Substitutions in a minibinder against a Nitrospirota STAS domain-containing protein

The target was a STAS domain-containing protein from Nitrospirota.

Target sequence: MLKITTETDPGRTRITLEGKLAGPWVNELARCWQAAAAQSPNSVQVNLASVTFIDEEGKALLMEMYRSGVELVANGCMNRCVIEKIIASVEERKR

Starting binder, 85 residues: SNPSALPSATILIVLSDDPAVKAKLRRLNGAARMSFQVPPDSTEAELKRYTREFLEDRGLSPKDVKSVKVYDPKTGKWRDLNLNN

Modelled complex:
């Protein structure tokens, strides 16, 4: 199960995720992101600090979001490692 | 994505335009529009409780709210939720 909280002001959207980014919840996040990008195309942030598990489809979605300019934040060791791998993968493709 | 997954219902809170509420949001670093997921089979009483708890956790109260709407994934429709009942 994944809890998705969205906070929206003009020009800024903050999405907070809690639980497991897996299975059907990956599609739920993608829909939230599409709505957020339509309202705040240059300022979307996703907070992963309370995420306990991310499946392969969830990792792929986060990578796509990062490539699109979404800021990914976390303060847990496991989620920070996932974010670092996503960033490294995107940076490799830029060279 | 089934068989073990159900789409969530969504509560959408829009805060009041009153200058006092806007000043409060600035101090709390809060947003004028907030949404979160709840179980799709939540009762009316549960939906009100979730909304009040969400507001309280953020230093807000029902009097700061302009509207609350609930998205029902089974019907695909939004409806109003009245916190004052």
């Amino acid at each position: 199960m994944l809890k998705i909280t969205t906070e929206t002001d003009p020009g800024r959207t903050r999405i907070t995720l809690e639980g497991k980014l897996a299975g059907p919840w990956v599609n739920e996040l993608a829909r939230c992101w599409q709505a957020a990008a339509a309202q705040s195309p240059n300022s979307v942030q996703v907070n992963l600090a309370s995420v306990t598990f991310i499946d392969e489809e969830g990792k792929a979605l986060l990578m796509e979001m990062y490539r699109s300019g979404v800021e990914l934040v976390a303060n847990g060791c496991m989620n920070r490692c996932v974010i670092e791998k996503i960033i490294a993968s995107v940076e490799e493709r830029k060279r | 994505s089934n068989p073990s997954a159900l789409p969530s219902a969504t509560i959408l809170i829009v805060l009041s335009d009153d200058p006092a509420v806007k000043a409060k949001l600035r101090r709390l670093n809060g947003a004028a529009r907030m949404s979160f997921q709840v179980p799709p089979d939540s009762t009316e009483a549960e939906l009100k409780r979730y909304t009040r708890e969400f507001l309280e956790d953020r230093g807000l109260s029902p009097k700061d709210v302009k509207s609350v709407k609930v998205y029902d994934p089974k019907t695909g429709k939004w409806r109003d939720l009245n916190l004052n009942n």

All structures and binding outcomes here were computed, not measured.

Variant F36K was predicted to lower affinity. Phe36, on the binder's second strand, had rested against target Thr5, and with lysine the complex could not be placed reliably. A flexible, charged chain may have been a poor replacement for the ring over threonine's methyl group.

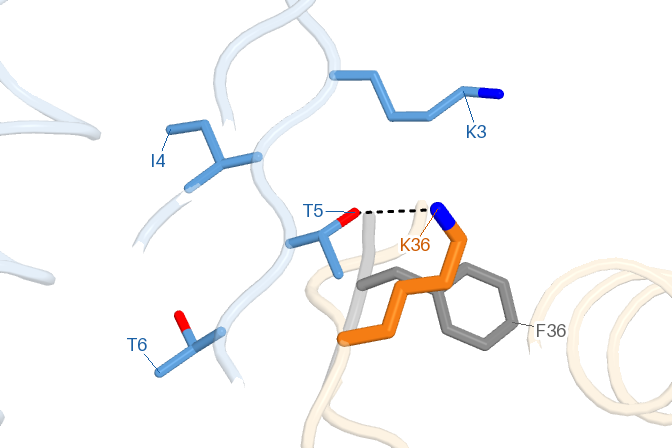
F36K near target Lys3, Ile4, Thr5 and Thr6, with the old side chain gray, the new one orange and target residues blue. Throughout, dashed lines are the polar contacts of just the one model drawn; some don't hold up in repeat predictions, and the text doesn't count them.

When F36D was modeled, the complex was destabilized, again with no dependable pose. Since both charges fared poorly, the likelier cause was loss of the phenylalanine's nonpolar bulk.

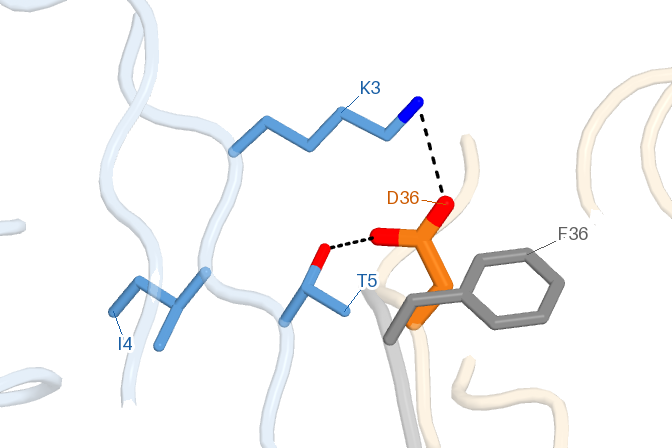
F36D near target Lys3, Ile4 and Thr5.

Engineered into the current lead, still the starting binder, P7L roughly preserved predicted binding. Pro7, in the binder's N-terminal loop, had only grazed target Glu28. Leucine found no lasting contact, and binder Ala5 lost its packing on target Pro24. The substitution was not kept.

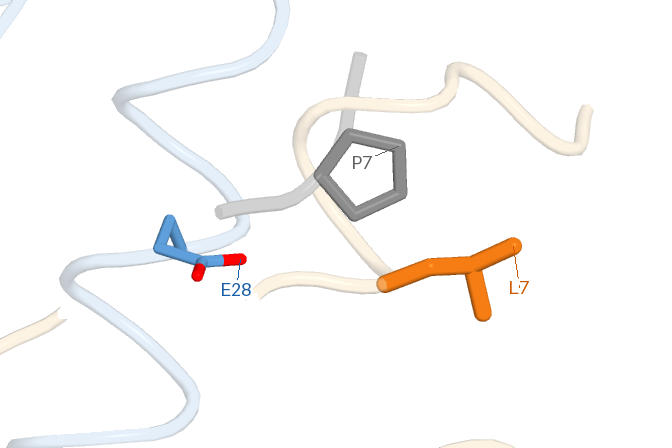
P7L near target Glu28.

R33Y rendered the binder less potent in the prediction. Arg33, on the second strand, had hydrogen-bonded to target Thr8 backbone to backbone. Tyrosine could in principle do the same, so that contact did not explain the uncertain pose that resulted.

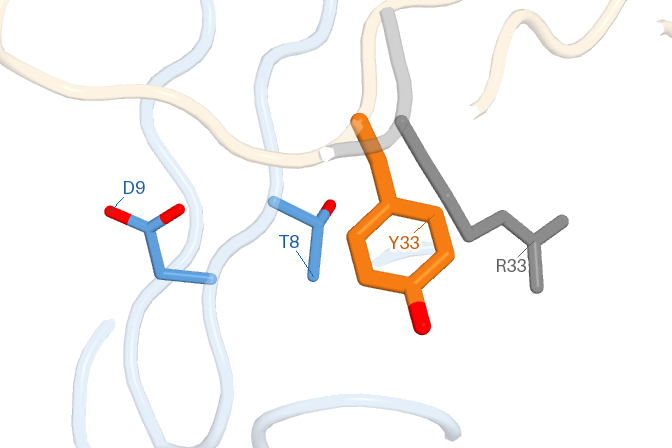
R33Y near target Thr8 and Asp9.

Introducing M34F decreased computed affinity. Binder Met34 had lain against target Glu7, and the variant had no trustworthy pose. A rigid ring may have fitted less readily than pliable methionine between the strand-pairing residues 33 and 35.

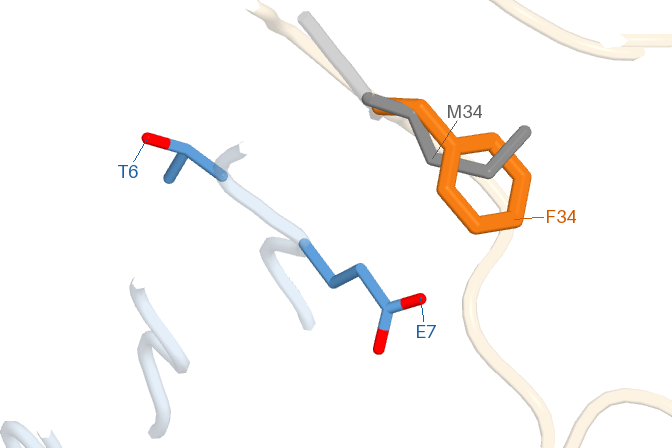
M34F near target Thr6 and Glu7.

As a result of Q37R, predicted affinity was neither clearly gained nor lost. Binder Gln37 had packed on target Ile4 and hydrogen-bonded to its backbone. The arginine variant's pose was uncertain, which made the tie weak evidence of tolerance, and it was not carried forward.

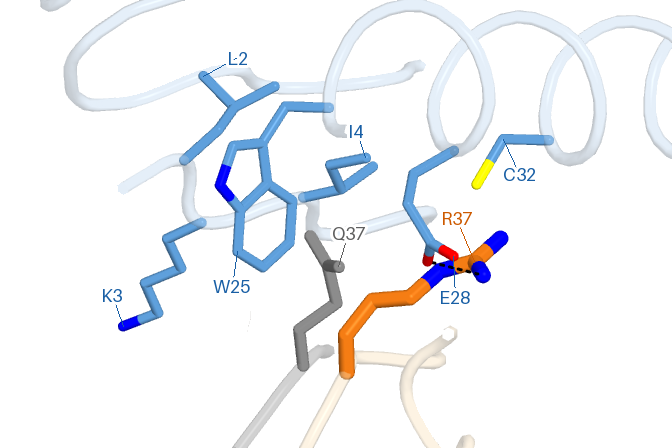
Q37R near target Leu2, Lys3, Ile4, Trp25, Glu28 and Cys32.

Variant S4H was predicted to enhance affinity greatly. Ser4, in the binder's N-terminal loop, had made no consistent contact, whereas histidine packed on target Trp25. Binder Leu6 also settled onto target Pro24, Trp25 and Glu28, while Ala5 left Pro24. The imidazole ring probably gave the tryptophan a surface that serine could not, helping seat the loop on the target's helix. This variant became the current lead.

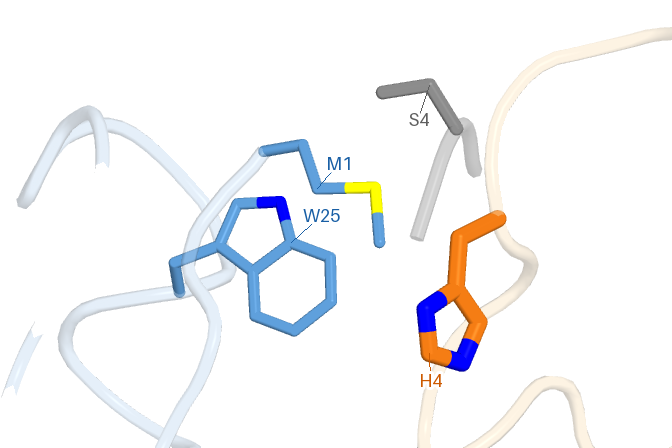
S4H near target Met1 and Trp25, with the old binder laid onto the new pose.

When P7H was modeled on that lead, the complex was strongly destabilized. Binder Pro7 had brushed target Glu28 and Arg31, and His7 made a backbone hydrogen bond to Glu28. The added bond did not account for the drop. Proline's rigidity may have mattered more with the loop seated, since leucine had been tolerated before S4H.

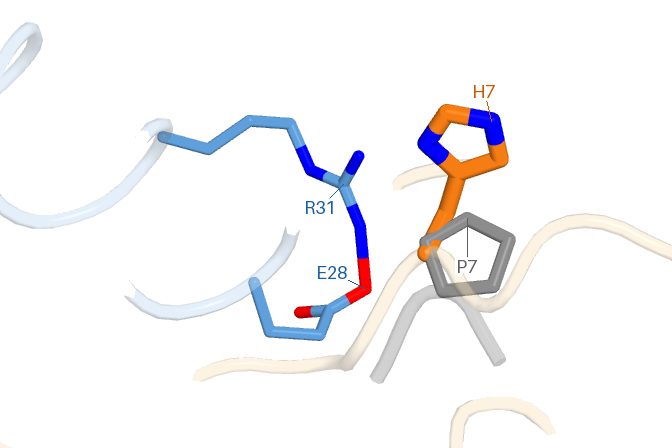
P7H near target Glu28 and Arg31.

Engineered into the current lead, S35Q greatly loosened predicted binding. Binder position 35 kept its backbone pairing with target Thr6, and binder Phe36 regained contact with Thr5, but binder Leu6 came off target Trp25. The longer side chain may have shifted the binder at the expense of the loop's packing.

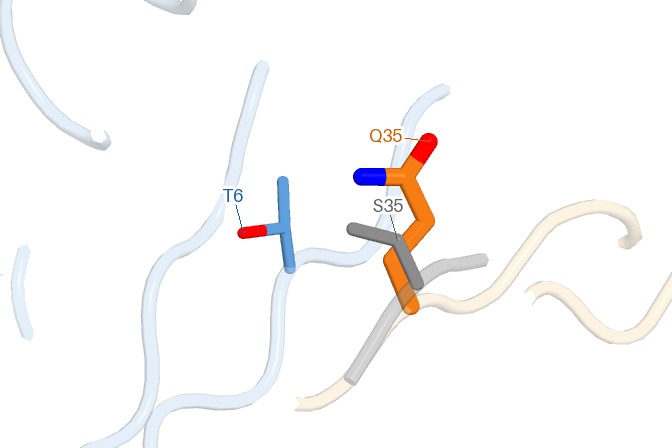
S35Q near target Thr6.

N29V made the binder much less potent in the prediction. Asn29, in the loop before the second strand, had made a backbone hydrogen bond to target Arg14, while valine only skimmed Glu7 and Arg14. Binder Ala32 gained backbone pairing with target Thr8, but Leu6 lost target Pro24 and Glu28, and binder Arg58 approached the like-charged target Lys3. Asparagine suits turn conformations that branched valine resists, so the loop may have changed shape.

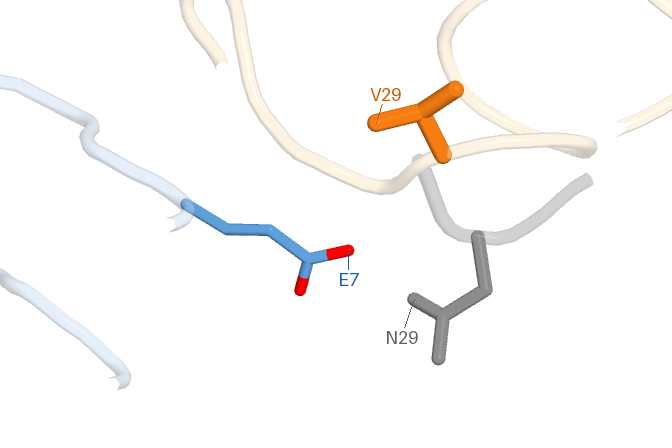
N29V near target Glu7, with the old binder laid onto the new pose.

Introducing R58Q sharply decreased computed affinity and left the pose unresolved. Arg58, on the binder's second helix, had formed a salt bridge with target Glu7 in the starting design, but in the current lead it merely grazed Thr5. That slight contact did not explain the loss, though longer-range attraction to Glu7 might have contributed.

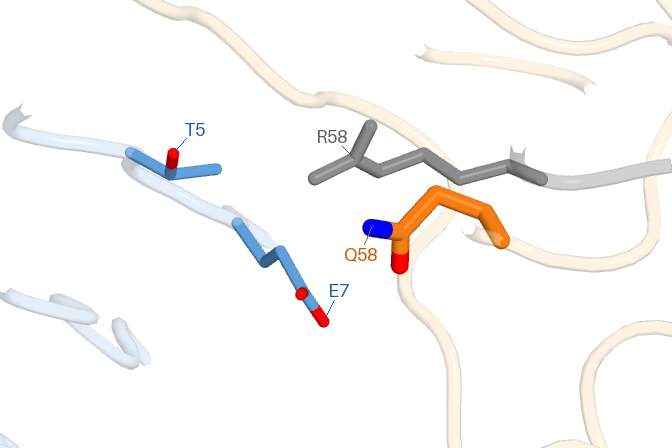
R58Q near target Thr5 and Glu7.

As a result of S8Y, much predicted affinity was lost. Binder Ser8 had hydrogen-bonded to target Glu28 through both its backbone and its side chain, and no reliable pose emerged with tyrosine. The large ring probably could not hold a hydroxyl so close to the loop's backbone.

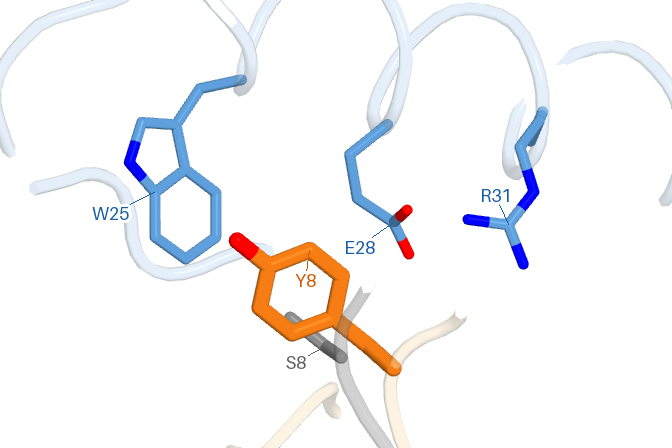
S8Y near target Trp25, Glu28 and Arg31.

Variant L6F was predicted to enhance affinity. Binder Phe6 packed on the same target residues as leucine, namely Pro24, Trp25 and Glu28, and its broad aromatic face probably covered the proline and tryptophan rings better. The gain came even though binder Arg58 moved near target Lys3. The current lead now carried S4H and L6F.

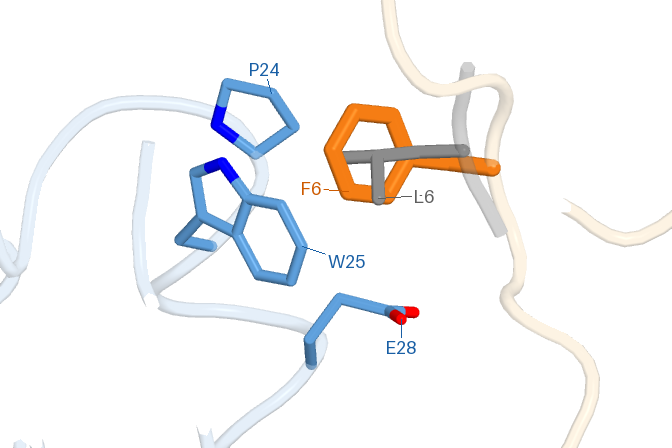
L6F near target Pro24, Trp25 and Glu28.

When Y71L was modeled, the complex was strongly destabilized and its arrangement became uncertain. Tyr71, on the binder's third strand, had no persistent contact with the target, so the interface offered no explanation. The ring may have supported the binder's own fold.

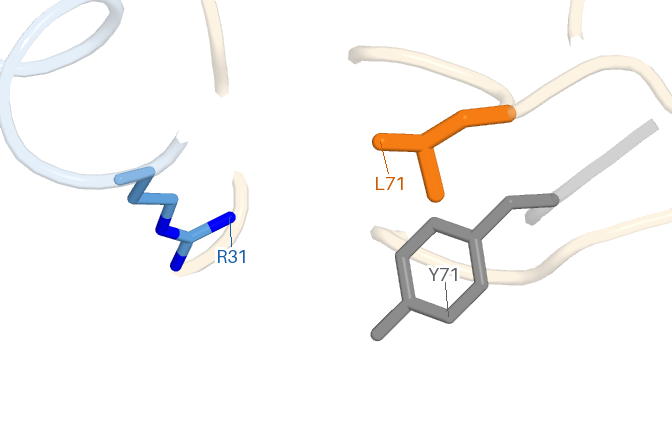
Y71L with target Arg31.

Engineered into the current lead, P7D greatly loosened predicted binding. Binder Pro7 had by now packed against target Arg31, and aspartate gave no credible pose despite its potential to pair with arginine. As with histidine, losing proline's restraint on the loop was a plausible cause, and nearby target Glu28 may also have repelled the acid.

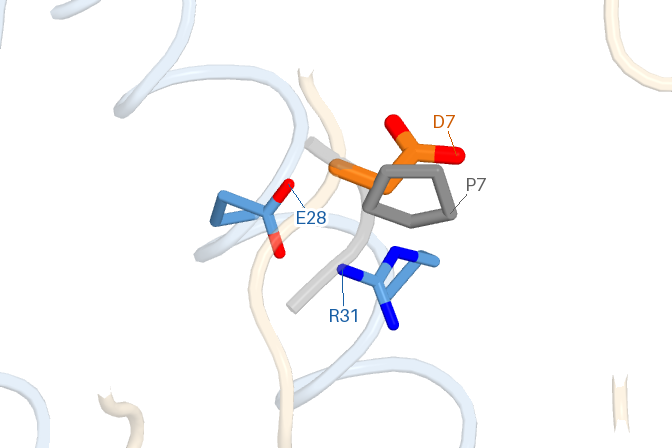
P7D near target Glu28 and Arg31.

A31S rendered the binder more potent in the prediction. Ala31, in the loop before the second strand, had packed on target Glu7. Serine kept that contact and added hydrogen bonds to target Asp9 and Arg14. A hydroxyl can both donate and accept, which likely suited this charged pair while adding little bulk. The substitution was kept.

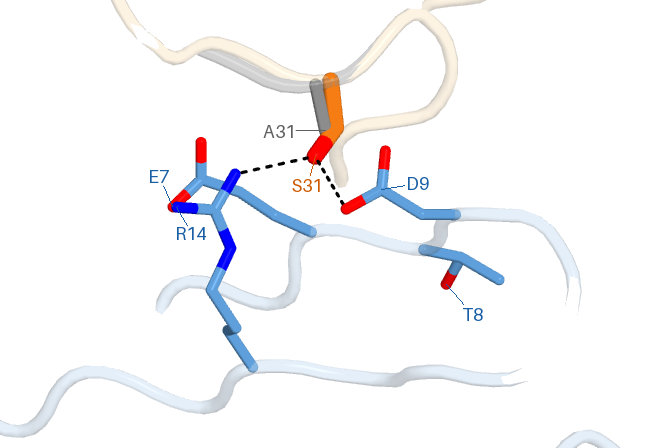
A31S near target Glu7, Thr8, Asp9 and Arg14.

The best design overall combined S4H, L6F and A31S. It was predicted to bind far better than the starting binder, with a confidently modeled interface.

Final sequence: SNPHAFPSATILIVLSDDPAVKAKLRRLNGSARMSFQVPPDSTEAELKRYTREFLEDRGLSPKDVKSVKVYDPKTGKWRDLNLNN

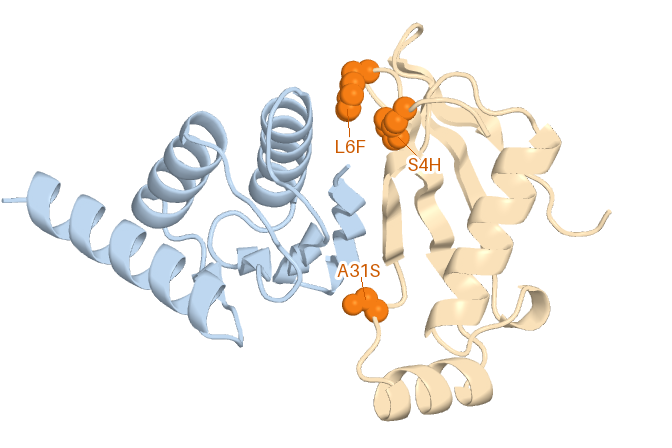
The whole final complex, with the target pale blue, the binder pale orange and the side chains that differ from the start as orange spheres.

The predictions favored a binder that held both the target's helix and its N-terminal strand. At the helix they favored rings: binder His4 on target Trp25 and nearby Met1, and binder Phe6 over Pro24, Trp25 and Glu28. A small hydrogen-bonding serine at binder position 8 suited target Glu28, and proline was the safest choice at position 7.

Along the strand, the favored arrangement paired the backbones of binder Arg33 and Ser35 with target Thr8 and Thr6, while binder Gln37 packed on Ile4 and Phe54 on Thr5. Target Asp9 and Arg14 were best met by compact polar residues, with binder Ser31 bonding to both and the backbone of Asn29 to Arg14.

The predictions disfavored larger side chains at binder positions 8 and 35, the aromatic replacements tried at 33 and 34, valine at 29, either charge at 36, and histidine or aspartate at 7. They also favored retaining binder Arg58 and Tyr71, whose replacement was costly despite little or no direct contact at the time.